The target was a DUF982 domain-containing protein from Rhizobium, possibly a single domain of it.

Target sequence: MSIDLDTGERLVLRSPQDALYALVSDWPVNGGVHQQRAIEFCRAWLAGRMPAETVRQAFILAALEAGVAITDDENGSGGSVSNPPV

Its binding site lay across helices and nearby loops, and was addressed by a 70-residue minibinder using two helices.

Starting design: SLRRALRFLERELRILERTIADFARGTRALARALGDGDPSVIELERMLRDLRELRRDFARVVRRIRRAAA

Modelled complex:
Amino acid sequence: MSIDLDTGERLVLRSPQDALYALVSDWPVNGGVHQQRAIEFCRAWLAGRMPAETVRQAFILAALEAGVAITDDENGSGGSVSNPPV
Amino acid sequence: SLRRALRFLERELRILERTIADFARGTRALARALGDGDPSVIELERMLRDLRELRRDFARVVRRIRRAAA
């Protein structure tokens, strides 16, 4: 999964740690409701208490809240890696 | 494209729903084994509530994007 930040940066997210870093460093919004949830989910995952896929879904909502483009393959071939052909 | 994003998000929602169902089943089994007052059970039930809120909000967004992609 990849996201495009409004700052022009493109991030490839492979783990909850990558998601947490993006949320707390140069995130386009500050204090968004879905941003805060995603941070909490990342921290719960670090504590071994949250499934990694749910952190990904929480991060997707935070990205939509911030106006960050959510694409799995719009800027590369990443989508074919995570999805079977039709 | 918007349609490709929609297909991605719909797949993610289905994964989330399956994850929640499995999480709820496991939490219920632990509650029966350890008791509702066990600190781990209490934490898991809180996490389950948080997951259900996430699904609700996620599903709402998917529906809005589906309408936009129609």

The site combined a hydrophobic center (Phe41, Met50, Ile60, Leu61) with polar residues such as Arg37, Glu53, Arg56 and Gln57. All structures and effects on binding came from computation, not from measurement.

## Step 1: R11A and D57L

Together, R11A and D57L scored below the starting design. They removed a salt bridge from each binder helix: Arg11 to target Asp72, and Asp57 to target Arg37. The variant could not be placed reliably, so its new contacts were unknown, and it was set aside.

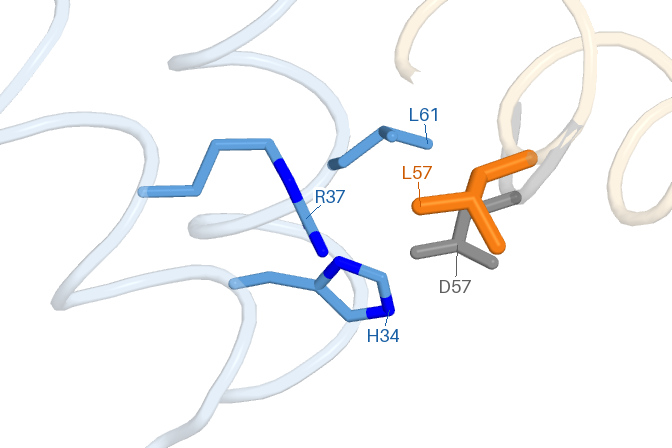
D57L beside target His34, Arg37 and Leu61, with the old side chain gray, the new one orange and target residues blue. Only one of the repeated predictions is pictured each time, with dashes for its possible hydrogen bonds; some don't hold up in repeat predictions, and the text doesn't count them.

## Step 2: I65Y

I65Y, late in the second helix, was predicted to bind better. Ile65 had no stable partner, whereas tyrosine hydrogen-bonded to the backbone of target Ser82 and rested against Pro84. Reaching this loop apparently outweighed losing binder Arg11's salt bridge. This variant became the working design.

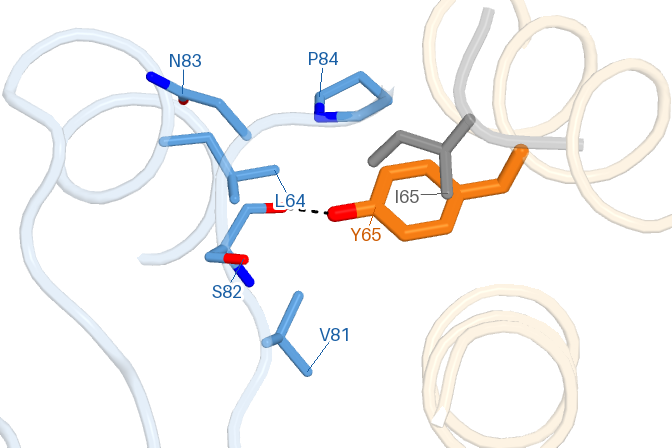
I65Y with target Leu64 and the loop from Val81 to Pro84.

## Step 3: T19S

The first-helix mutation T19S was predicted to be tolerated, with no gain, and was not kept. Serine retained the hydrogen bond to target Glu53 but lost contact with Pro51 and Thr54, suggesting that threonine's methyl group contributed little.

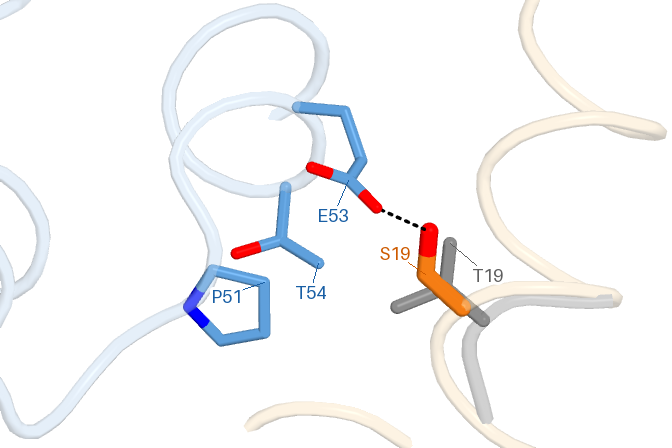
T19S near target Pro51, Glu53 and Thr54.

## Step 4: L54V

L54V was computed to be unfavorable. From the second helix, binder Leu54 sat among target Arg37, Phe41, Gln57, Ala58 and Leu61. The shorter valine no longer reached the last two, probably leaving the pocket underfilled. Leucine stayed.

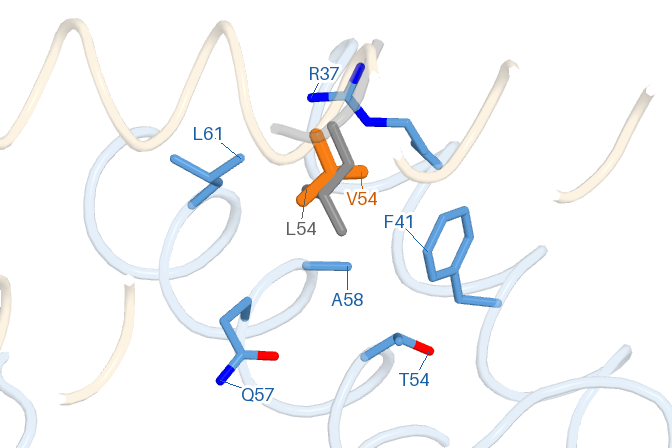
L54V among target Arg37, Phe41, Gln57, Ala58 and Leu61.

## Step 5: L54A

L54A scored far below the working design. Alanine touched only target Arg37 and Phe41, and binder Asp50 now lay near the like-charged target Glu40. The larger penalty than with valine fitted a need for nonpolar bulk here.

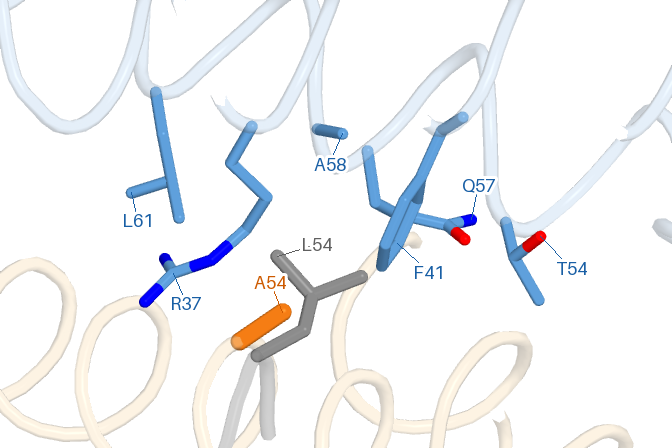
L54A with target Arg37, Phe41, Ala58 and Leu61.

## Step 6: E12Y and Y65F

The combination of E12Y and Y65F was predicted to be severely damaging. Binder Glu12 had formed a salt bridge with target Arg56 and hydrogen bonds with Gln57. Both its charge and binder Tyr65's hydroxyl were removed, but no dependable complex emerged, and neither loss could be singled out.

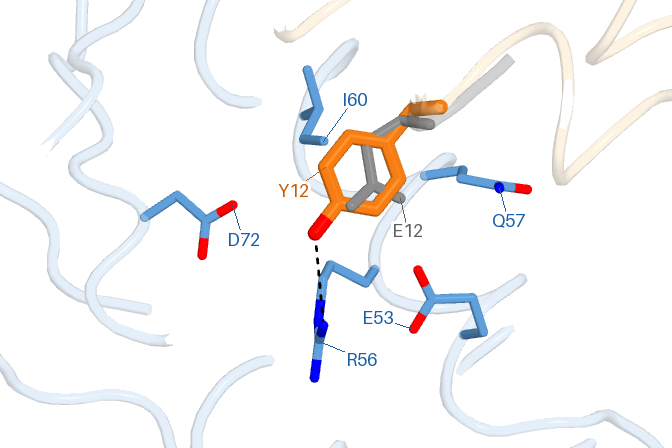
E12Y beside target Arg56, Gln57, Ile60 and Asp72.

## Step 7: L9V and F58Y

With L9V and F58Y, the binder was predicted to bind worse. Leu9 had touched target Val81, while valine only grazed Leu64. Binder Tyr58 gained a hydrogen bond to the backbone of target Gln57 but lost phenylalanine's contact with Ile60. Either loss of packing could have been responsible.

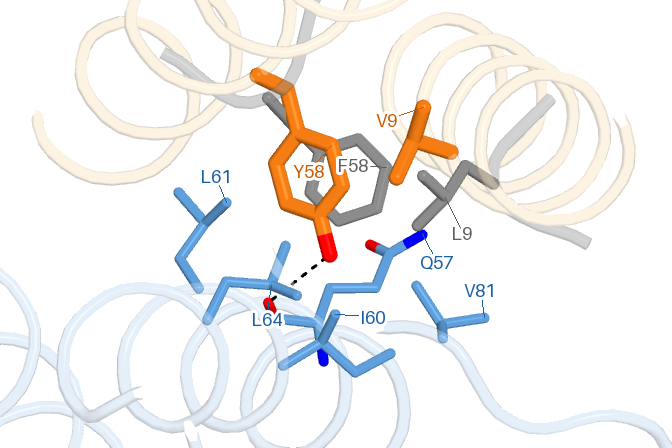
F58Y and L9V with target Gln57, Ile60, Leu61, Leu64 and Val81.

## Step 8: T19H and R64W

T19H with R64W scored below the working design. Binder His19 kept contact with target Thr54 but lost Pro51 and Glu53. Binder Arg64 had merely brushed target Pro84, and tryptophan found no lasting partner. A poor fit of histidine was plausible, though it was not tested alone.

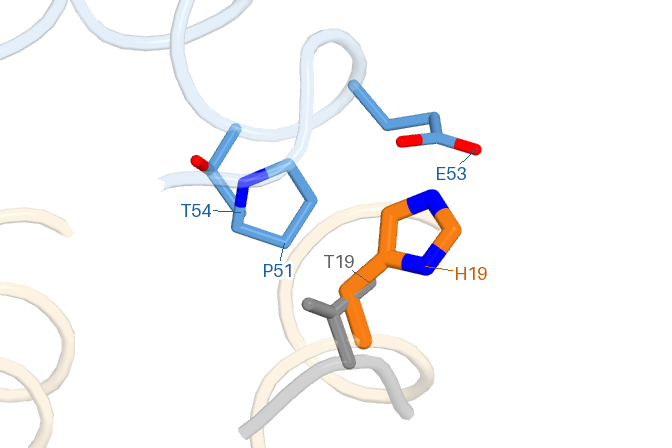
T19H near target Pro51, Glu53 and Thr54.

## Step 9: L54H

L54H was computed to be strongly unfavorable. Histidine kept all of leucine's target neighbors and added a hydrogen bond to the backbone of Ala58, so those contacts did not explain the result. Burying a polar ring in a largely nonpolar pocket may have been costly.

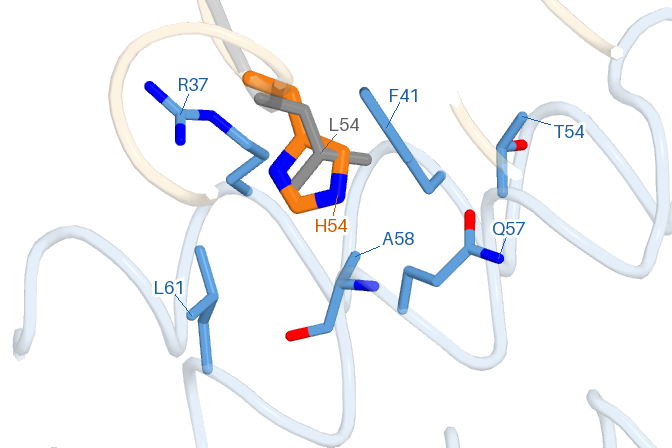
L54H among target Arg37, Phe41, Gln57, Ala58 and Leu61.

## Step 10: L51M

L51M, in the second helix, was predicted to be advantageous and joined Tyr65 in the working design. Leucine had touched target Phe41 and Thr54; methionine kept Thr54 and exchanged Phe41 for Met50. Its flexible, unbranched chain may have fitted this surface better, although some contacts elsewhere were lost.

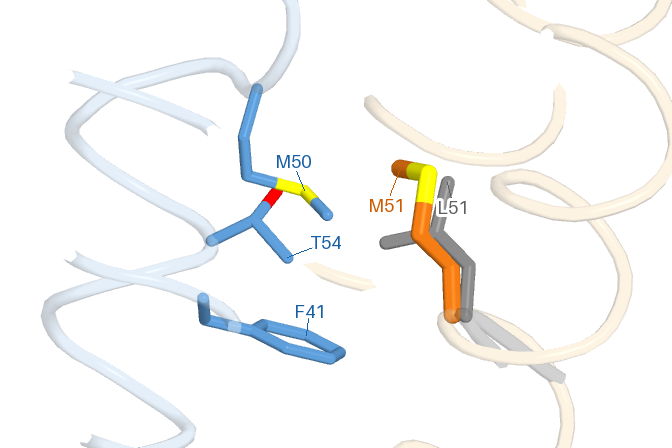
L51M beside target Phe41, Met50 and Thr54.

## Step 11: M47W

M47W scored about level with the working design and was not adopted. Tryptophan kept methionine's contact with target Met50 and traded Arg49 for Ala44. Extra bulk seemed to offer nothing here.

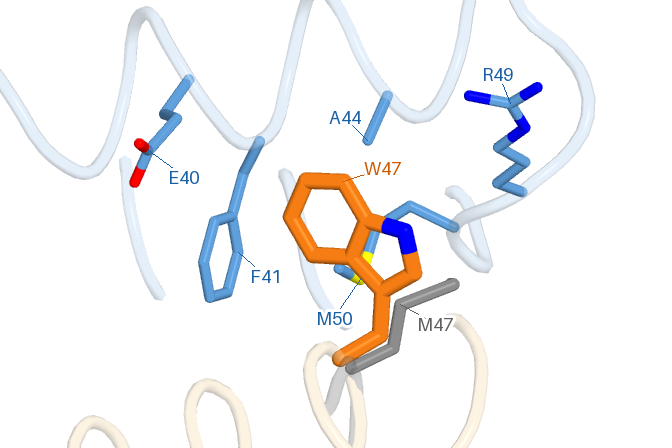
M47W with target Phe41, Ala44, Arg49 and Met50.

## Step 12: R64L

R64L left predicted binding essentially unchanged. Neither side chain engaged the target consistently, as expected of a peripheral position, and arginine was retained.

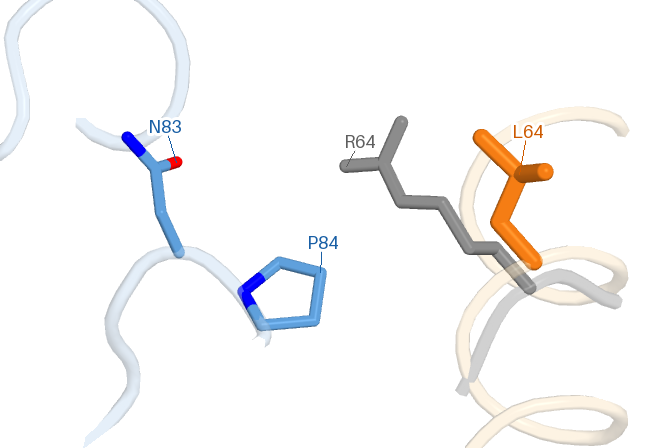
R64L with target Asn83 and Pro84.

## Step 13: D57A

D57A was predicted to bind worse. Binder Asp57 had leaned against target His34 and paired with Arg37, while alanine hardly reached either. This single mutation supported a role for the salt bridge, whose removal may also have mattered in step 1.

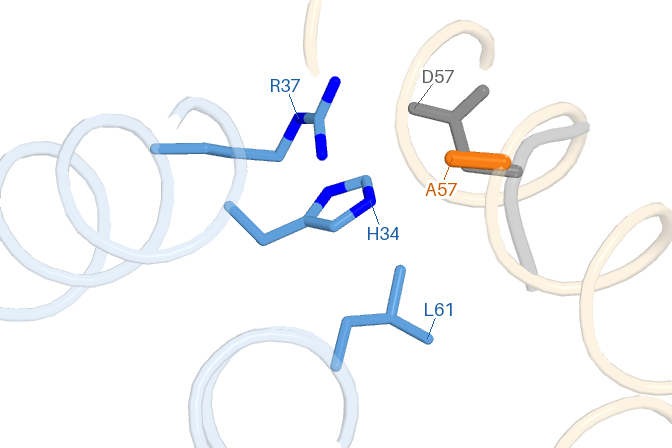
D57A beside target His34, Arg37 and Leu61.

## Step 14: M47N and D50G

Jointly, M47N and D50G were computed to be favorable, and both entered the working design. Binder Asn47 stayed against target Met50 and replaced packing against Arg49 with a hydrogen bond to its backbone. Binder Gly50 largely gave up aspartate's contact with target Phe41, while binder Met51 gained target Pro51. The new bond or the removal of a charge beside an aromatic ring might have helped, but the two were not separated.

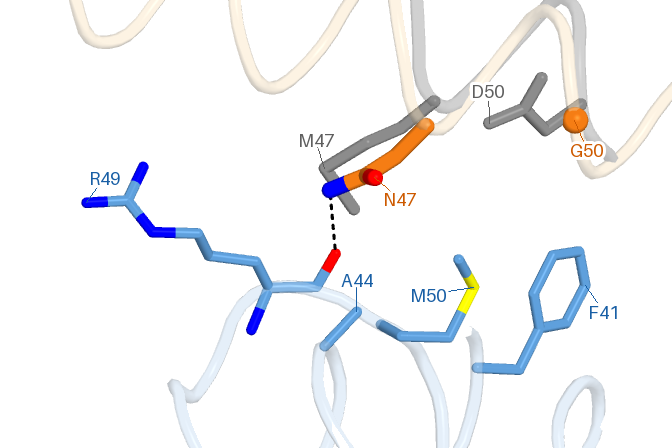
M47N and D50G with target Phe41, Ala44, Arg49 and Met50.

## Step 15: E12Y and F58Y

Pairing E12Y with F58Y gave a variant predicted to bind far worse. Binder Tyr12 hydrogen-bonded to target Asp72 but lost glutamate's salt bridge to Arg56 and side-chain bond to Gln57. Binder Tyr58 again lacked contact with target Ile60. Both variants containing E12Y fell sharply, which implicated that mutation without isolating it.

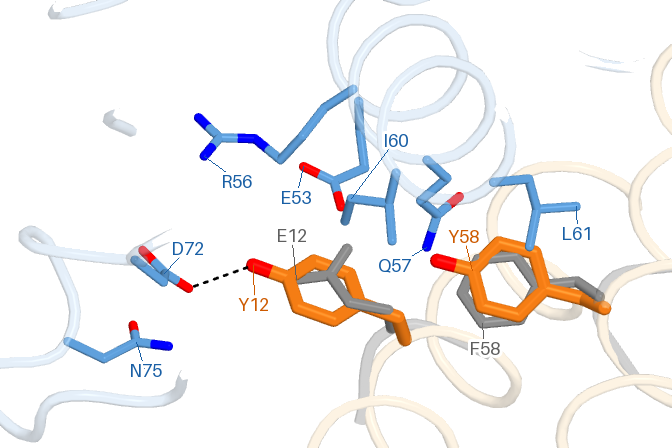
E12Y and F58Y with target Arg56, Gln57, Ile60, Leu61 and Asp72.

## Step 16: L9K and Y65I

L9K with Y65I scored far below the working design. Binder Leu9 had touched target Val81, while binder Tyr65 by now lay along target Asn83, Pro84 and Pro85, bonding to the Asn83 backbone. The variant had no trustworthy placement, so a weakened hold on this loop was only an inference.

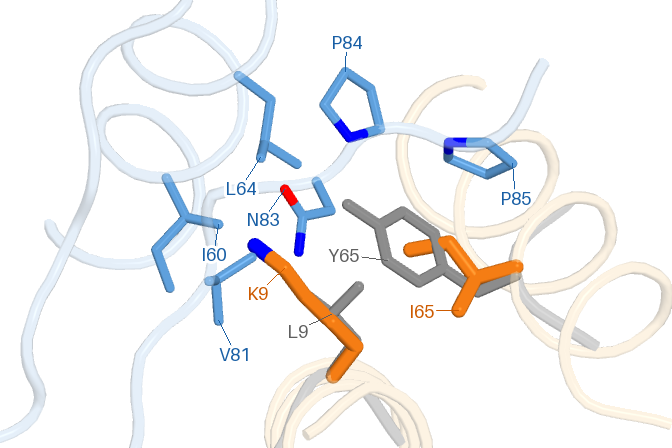
Y65I and L9K laid onto the earlier design's pose, with target Val81, Asn83, Pro84 and Pro85.

## Step 17: F23V

F23V, in the first helix, was computed to be roughly neutral and was not carried forward. Valine lost phenylalanine's contact with target Pro51, while binder Glu43 gained a salt bridge to target Arg49. The lost contact was perhaps minor, or was offset by the new one.

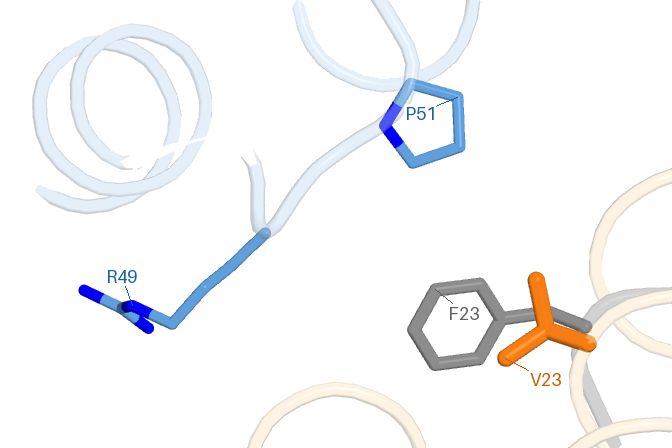
F23V with target Arg49 and Pro51.

## The final design

The best design came from step 14, carried M47N, D50G, L51M and I65Y, and scored far above the start, with a confidently predicted interface.

Final sequence: SLRRALRFLERELRILERTIADFARGTRALARALGDGDPSVIELERNLRGMRELRRDFARVVRRYRRAAA

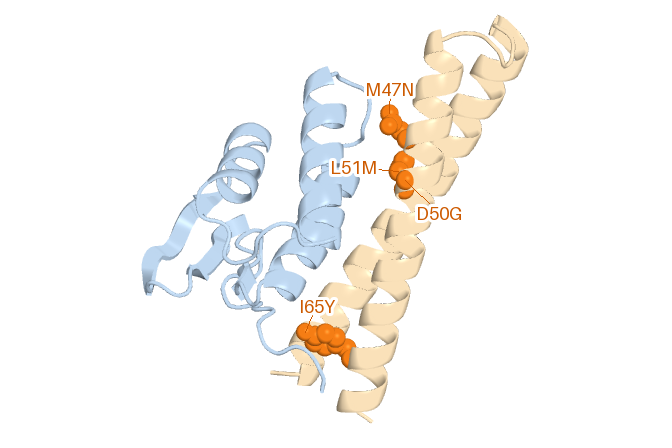
The final complex, with the target pale blue, the binder pale orange and side chains that differ from the start as orange spheres.

## What the predictions favored

At the center, the predictions favored leucine at binder position 54, between target Phe41 and Leu61, over smaller or polar replacements. They also favored acidic residues facing the target's arginines: Asp57 opposite Arg37 and, on evidence from paired mutations only, Glu12 opposite Arg56.

Around that center, they preferred binder Tyr65 against the target's Pro84 loop, Met51 beside target Met50, and Asn47 together with Gly50 near target Arg49 and Phe41. Binder Leu9 and Phe58 appeared worth keeping as nonpolar contacts, although neither was changed alone. Binder positions 19, 23 and 64 tolerated serine, valine and leucine, respectively. The clearest changes to avoid were shrinking Leu54, making it polar, and stripping the charge from Asp57.